# Mutating a minibinder against an Aquimarina DUF4375 protein

The chosen site on the DUF4375 domain-containing protein from Aquimarina posed a problem of mixed chemistry. A binder had to shield a phenylalanine and several isoleucines from water while accommodating a neighbouring asparagine and a positively charged lysine. All structures and binding effects described here were model predictions, and experiments might show otherwise.

Target sequence: MRVFGSLLLMIMIMTHNLYAQDMEAIREGFKNASSSELKSDSFLELTERAYQETKTPLMQGYYGVALAVNASFANNIFSKIGDFNKGKKQIDKAISKAKDNIELRMIRLSVQANAPKIAGYYKNIDEDKSFLLSHIDKVEDKELKQFIKGFMENTDVF

Starting binder: MLTKEEKMKEQLQEQADMLRKAQEDVKNGENTDPEFLQHVKEMEDQYHEEMNKYKYYLKKLKQ

A model of the two together, with the target as the first chain:
């Protein structure tokens, strides 16, 4: 009885830790996804699962950027463009559902600022840049504010 | 459910459509960025390769 009860408690603790860390892991994955195919694949797997479990616009946006980043590792130019367009569609859908979400605007700006020219995904750069600049000081979530400020300091469009 | 031939043909049509739109941007002078031009060249080469695979597959089916 004690061994069985301890195993159930450990399983519950492990699953609680996984769910409690979802946003931290996603934001860390976002920062590192482009650095290798392995990290890109891991980020895509993480965000696809998070979107499937939550169905939120924010997780749809992260799934979209994961698709877009992963596209750079595809085998040929047509697959790169096709896979990128899947990511673009998810990002645009997510923003249409939550237009005032600053984290989603940061996601679209990140993707558009780094997109290959052939993808034709660049038309919202000024709009999203302006949105971040005018709303960042109003963010009450300290971790989110620091995350977005870090993005803004490290991207060339500012 | 699509056959292998039908899947290959559909993929080639999608590639042809993407390539045509990119080539129009070059022809019209709407995009002169060297990265864009290099990617259009890559698309042309890849499309030629995929079309040759499809033509070869069709030959095999007639044998």
């Amino acid at each position: 009885m004690r061994v069985f009860g301890s195993l159930l408690l450990m399983i519950m603790i492990m699953t609680h830790n996984l769910y409690a860390q979802d946003m931290e892991a996603i934001r860390e994955g976002f920062k590192n996804a482009s650095s290798s195919e392995l990290k890109s694949d891991s980020f895509l797997e993480l965000t696809e699962r998070a979107y499937q479990e939550t169905k939120t616009p924010l997780m749809q946006g992260y799934y979209g950027v994961a698709l877009a980043v992963n596209a750079s590792f595809a085998n040929n130019i047509f697959s790169k463009i096709g896979d990128f367009n899947k990511g673009k569609k998810q990002i645009d859908k997510a923003i249409s559902k939550a237009k005032d979400n600053i984290e989603l605007r940061m996601i679209r700006l990140s993707v558009q600022a780094n997109a290959p020219k052939i993808a034709g995904y660049y038309k919202n750069i000024d709009e999203d840049k302006s949105f971040l600049l005018s709303h960042i000081d109003k963010v009450e979530d300290k971790e989110l504010k620091q995350f977005i400020k870090g993005f803004m300091e490290n991207t060339d469009v500012f | 459910m699509l056959t292998k031939e039908e899947k290959m043909k559909e993929q080639l049509q999608e590639q042809a459509d993407m390539l045509r739109k990119a080539q129009e941007d070059v022809k019209n002078g709407e995009n002169t960025d060297p990265e864009f031009l290099q990617h259009v060249k890559e698309m042309e080469d890849q499309y030629h390769e995929e079309m040759n695979k499809y033509k070869y597959y069709l030959k095999k089916l007639k044998q």

The target presented Ile77, Phe78, Ile81, Lys117 and Ile118 on helices, and Asn76 and Pro116 on loops. All lower residue numbers belong to the 63-residue binder, which met the site with two helices and a loop. Each mutant was made from, and compared with, the best design up to that point, called the parent sequence.

## Leucine 19 to isoleucine, phenylalanine 36 to leucine

This pair was predicted to be very harmful, leaving no reliable binding pose. Leu19 in helix 1 had rested against Phe78, and Phe36 in helix 2 against Lys117 and Ile118. Both replacements were hydrophobic, so altered branching or the missing ring may have spoiled the fit.

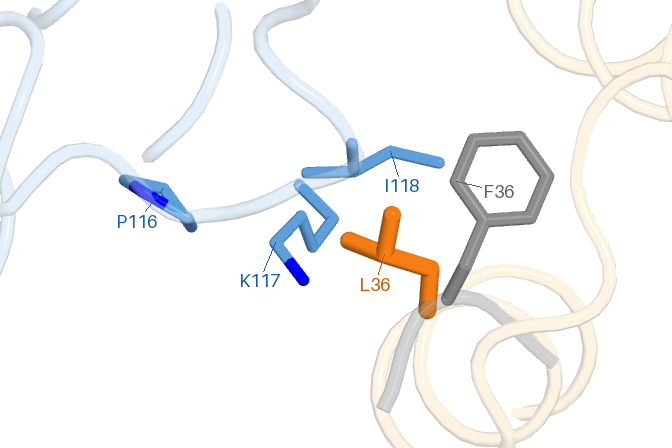
Phenylalanine 36 to leucine, overlaid on the parent pose by target Pro116, Lys117 and Ile118, with the old side chain gray, the new orange and the target blue, as in all close-ups. Throughout, dashed lines are the polar contacts of just the one model drawn; the text follows the consensus of the predictions, so the two can differ.

## Glutamine 15 to glutamate, glutamate 50 to histidine

The modelled interaction became stronger, and this mutant became the parent sequence. Glu15 in helix 1 kept glutamine's contact with Phe78. In helix 2, Glu50 had lacked a steady partner, whereas His50 lay against Asn76, a polar neighbour suited to its polar ring. Binder Gln46 also gained a hydrogen bond to the Ile77 backbone. Either mutation could have contributed.

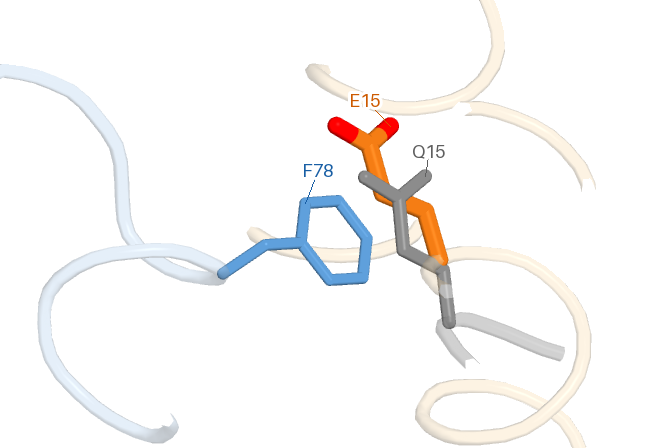
Glutamine 15 to glutamate beside target Phe78.

## Valine 40 to isoleucine, methionine 43 to aspartate

Predicted binding fell sharply, and no dependable pose emerged. In helix 2, Val40 had only grazed Ile118, but Met43 had reached Ile77, Phe78, Ile81 and Ile118. Burying a short, charged aspartate among these nonpolar groups was the likelier cause, since it would shed water without finding a compensating partner.

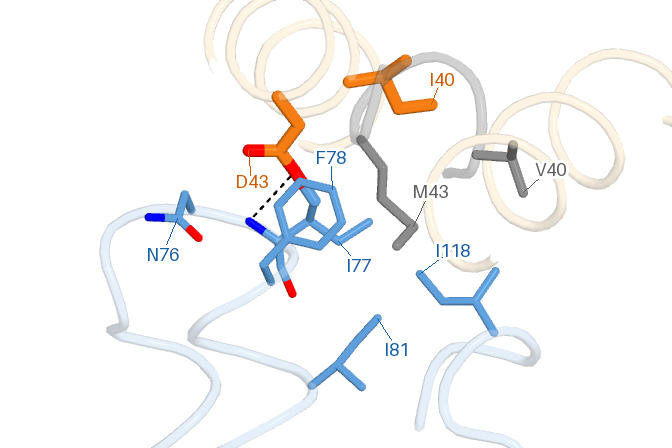
Methionine 43 to aspartate and valine 40 to isoleucine, with target Asn76, Ile77, Phe78, Ile81 and Ile118.

## Glutamate 35 to glycine, glutamate 42 to glutamine

These helix 2 mutations made the modelled interaction much weaker. Glu35 had lain along Lys117 and hydrogen-bonded to its backbone, and glycine kept neither contact. Gln42 only brushed Ile77, against which Glu42 had rested, and His50 lost Asn76. Glycine may also have loosened the helix.

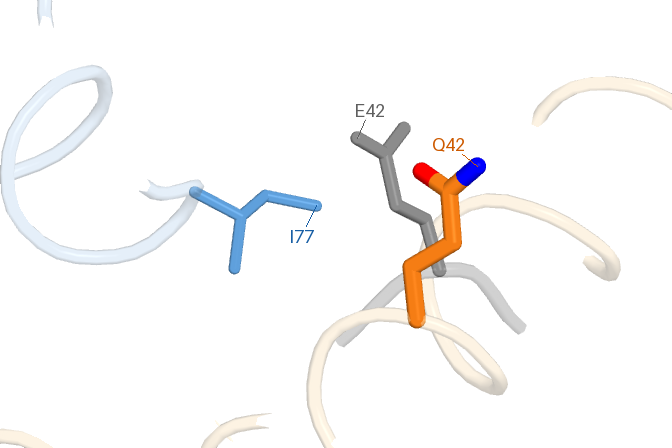
Glutamate 42 to glutamine beside target Ile77.

## Glutamate 35 to valine, glutamate 42 to leucine

Hydrophobic residues at the same positions were also predicted to be very harmful, and the binder could not be placed reliably. Valine's side chain could not reproduce the hydrogen bond to Lys117. Leucine might have suited Ile77, but its own effect remained unknown.

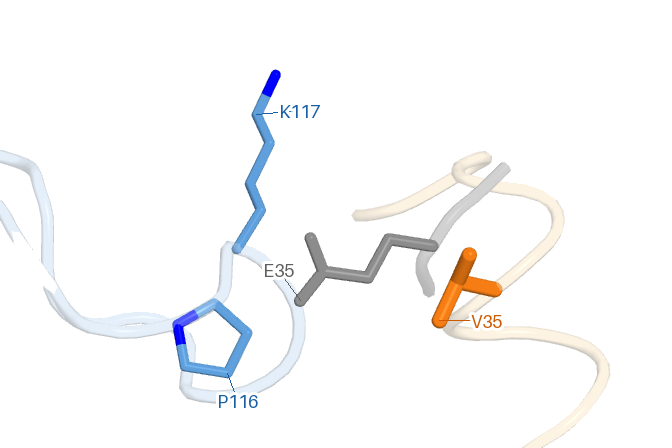
Glutamate 35 to valine near target Pro116 and Lys117.

## Alanine 22 to histidine, histidine 39 to serine

The prediction for this pair was helpful, and both mutations were carried forward. In helix 1, His22 settled against Ile118, which alanine had scarcely reached. In helix 2, Ser39 retained Ile118 but gave up histidine's contact with Ile77. Moving bulk from one helix to the other may have enclosed Ile118 more comfortably.

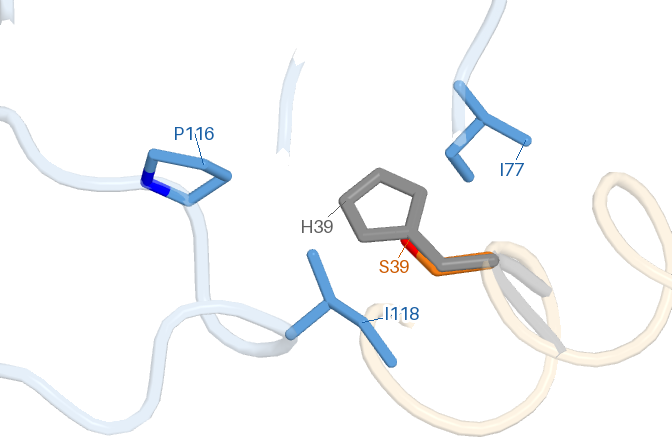
Histidine 39 to serine, with target Ile77, Pro116 and Ile118.

## Phenylalanine 36 to valine, methionine 43 to asparagine

A large loss of predicted binding followed, with no trustworthy pose. Both helix 2 side chains became shorter, removing the ring over Lys117 and Ile118 and the methionine spanning the hydrophobic patch. Asparagine was uncharged, but probably still too short and polar for that setting.

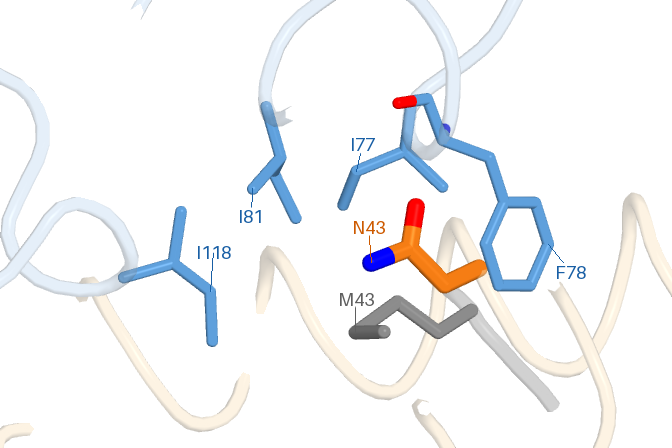
Methionine 43 to asparagine, overlaid on the parent pose with target Ile77, Phe78, Ile81 and Ile118.

## Aspartate 25 to lysine, tyrosine 47 to leucine

This mutant was predicted to be harmless but no better, so the parent sequence stayed. Position 25 in helix 1 had no steady target contact with either charge. Leu47 in helix 2 met Phe78 as tyrosine had, suggesting that an aliphatic side chain sufficed there.

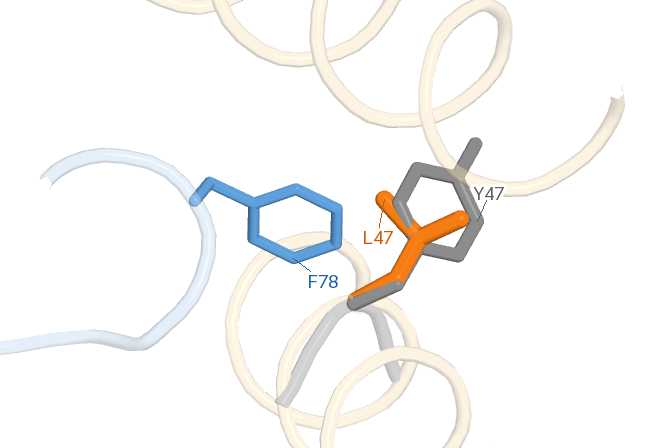
Tyrosine 47 to leucine beside target Phe78.

## Glutamate 15 to glutamine, serine 39 to asparagine

Here the modelled interaction weakened. Gln15 still touched Phe78, while Asn39 added Ile77 to serine's contact with Ile118. The extra contact brought no net benefit, perhaps because it put a polar amide against hydrocarbon, although the lost charge at position 15 could also have mattered.

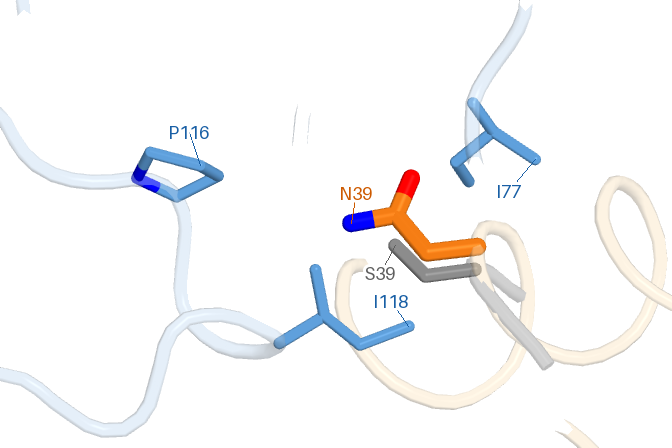
Serine 39 to asparagine, with target Ile77, Pro116 and Ile118.

## Glutamate 15 to arginine, aspartate 33 to valine

The combination was predicted to be severely harmful and gave no convincing pose. Arginine reversed the charge beside Phe78. Valine replaced the loop aspartate that touched Lys117 and had formed a salt bridge with it in the starting design. Losing that charge complement was one plausible cause.

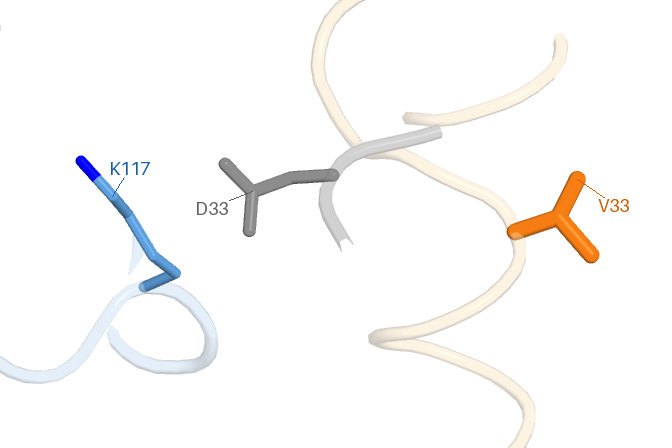
Aspartate 33 to valine, overlaid on the parent pose beside target Lys117.

## Glutamate 15 to asparagine, leucine 19 to isoleucine

Modelled binding was far weaker, and the pose was uncertain. Both original helix 1 residues had bordered Phe78. Asparagine shortened one, and isoleucine moved the other's branch closer to the backbone. Ile19 had now appeared in two large losses, suggesting a preference for leucine, although it was never tested alone.

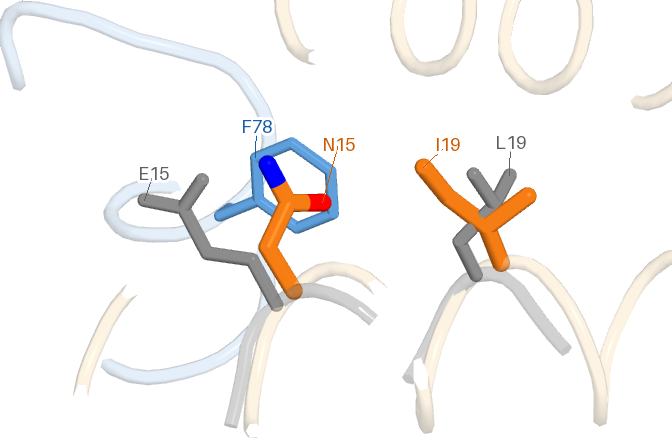
Glutamate 15 to asparagine and leucine 19 to isoleucine, overlaid on the parent pose around target Phe78.

## Glutamate 15 to glutamine, histidine 50 to glutamate

Restoring these starting residues was predicted to be harmful. Position 15 stayed against Phe78, but Glu50 lost histidine's contact with Asn76. Gln46 gained Phe78 while losing its hydrogen bond to the Ile77 backbone. This supported the earlier gain from the pair without separating its members.

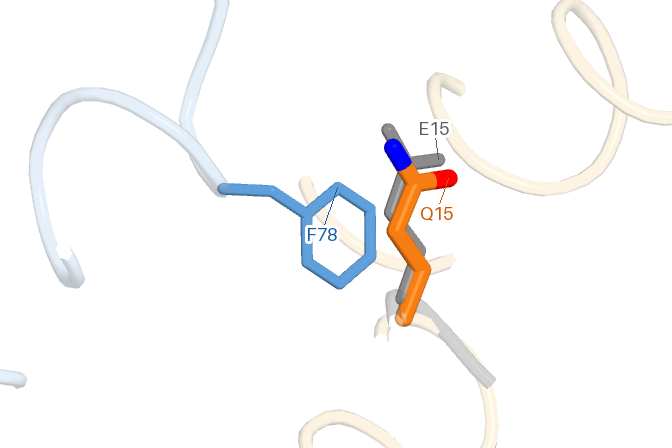
Glutamate 15 to glutamine beside target Phe78.

## Glutamate 42 to aspartate, histidine 50 to isoleucine

The modelled interaction became much weaker. Asp42 kept its charge but, being shorter, hardly reached Ile77. Ile50 contacted Phe78 instead of Asn76, and binder Phe36 lost Lys117. The new hydrophobic contact apparently did not offset these losses along helix 2.

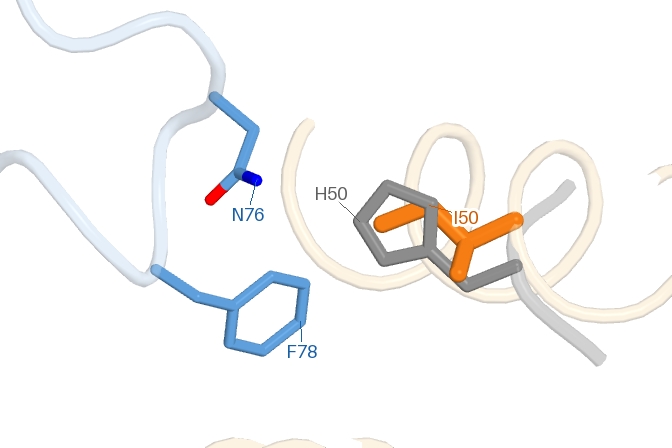
Histidine 50 to isoleucine, with target Asn76 and Phe78.

## Phenylalanine 36 to tyrosine, glutamine 46 to threonine

These helix 2 mutations were predicted to be helpful and entered the parent sequence. Tyr36 preserved the ring's contacts with Lys117 and Ile118. Thr46 kept Asn76 and gained Phe78, but lost Ile77 and the hydrogen bond to its backbone, while binder Asp33 no longer lay against Lys117. Threonine's hydroxyl and methyl may have suited this polar and nonpolar boundary, but the contacts did not clearly explain the gain.

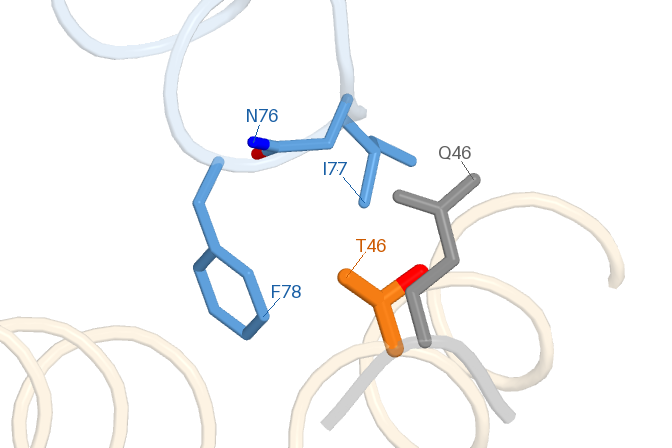
Glutamine 46 to threonine, with target Asn76, Ile77 and Phe78.

## Glutamate 15 to aspartate, threonine 46 to serine

Trimming both side chains weakened the modelled interaction. Asp15 and Ser46 each still touched Phe78, but serine lacked threonine's contact with Asn76. Because the charge and hydroxyl were preserved, reduced reach or a looser fit was a reasonable explanation.

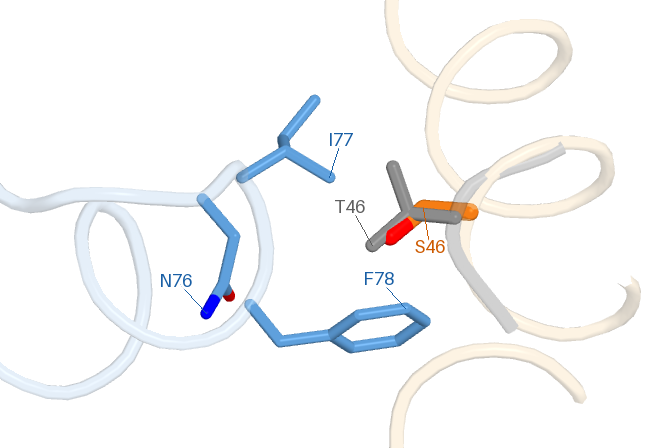
Threonine 46 to serine, with target Asn76, Ile77 and Phe78.

## Aspartate 33 to glutamine, tyrosine 36 to histidine

Predicted binding dropped steeply. Asp33 formed a salt bridge with Lys117 in the parent sequence, whereas neutral Gln33 made only glancing contact. The smaller His36 kept Ile118 but lost Lys117, and Met43 also lost Ile118. Together the mutations seemed to loosen the hold on this target helix.

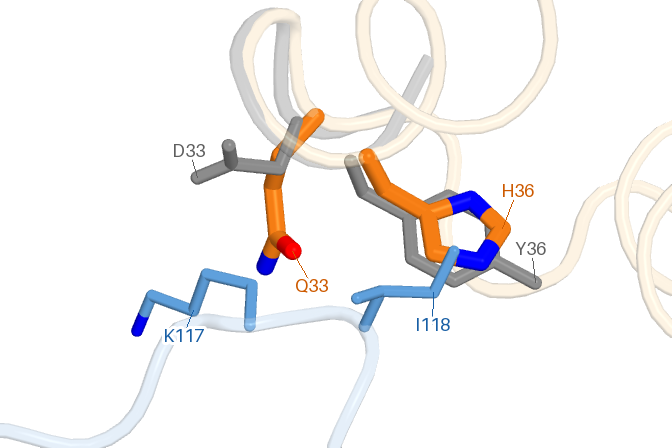
Tyrosine 36 to histidine and aspartate 33 to glutamine, with target Lys117 and Ile118.

## Glutamate 15 to glutamine, histidine 22 to alanine

These helix 1 reversions were predicted to be very harmful, and the binder adopted a different pose. Position 15 moved from Phe78 to Lys117 and Ile118, while position 22 left Ile118 and only skimmed Ile77 and Ile81. Gln15 had been compatible with the original pose before, so His22 may have helped orient this parent sequence.

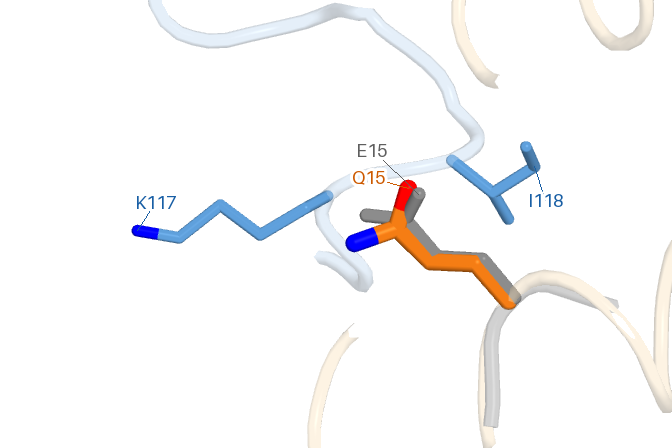
Glutamate 15 to glutamine near target Lys117 and Ile118, with the old binder overlaid on the new pose.

## The resulting design

The best design carried Glu15, His22, Tyr36, Ser39, Thr46 and His50 in place of the starting residues. Its predicted binding was far stronger than that of the starting binder, and its interface was modelled with confidence.

Final binder: MLTKEEKMKEQLQEEADMLRKHQEDVKNGENTDPEYLQSVKEMEDTYHEHMNKYKYYLKKLKQ

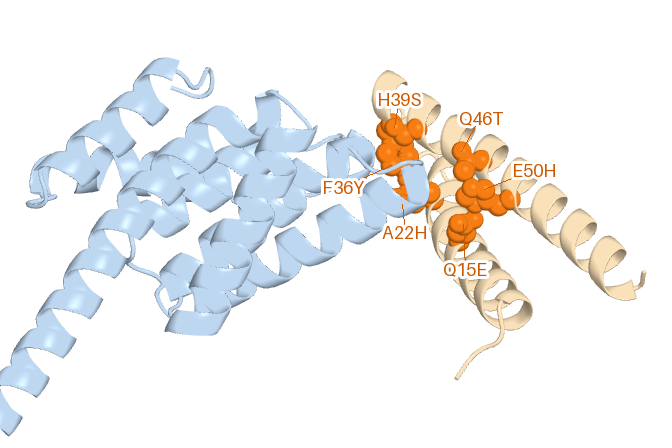
The final complex, with the target pale blue, the binder pale orange and side chains differing from the start as orange spheres.

## What the predictions favored

Because mutations came in pairs, preferences at single positions remained inferences. The predictions favored a long, flexible, nonpolar Met43 spanning target Ile77, Phe78, Ile81 and Ile118. Around Phe78 they favored Met18, Leu19, Glu15 and tyrosine or leucine at position 47. Ile118 was best served by a large aromatic residue at position 36, with His22 and a small Ser39 alongside.

At the edges, the predictions favored acidic Asp33 and hydrogen-bonding Glu35 against Lys117, the reach of Glu42 toward Ile77, and Thr46 and His50 beside Asn76. They argued against short polar residues at position 43, smaller side chains at position 36, isoleucine at position 19, and removing the acidic groups near Lys117.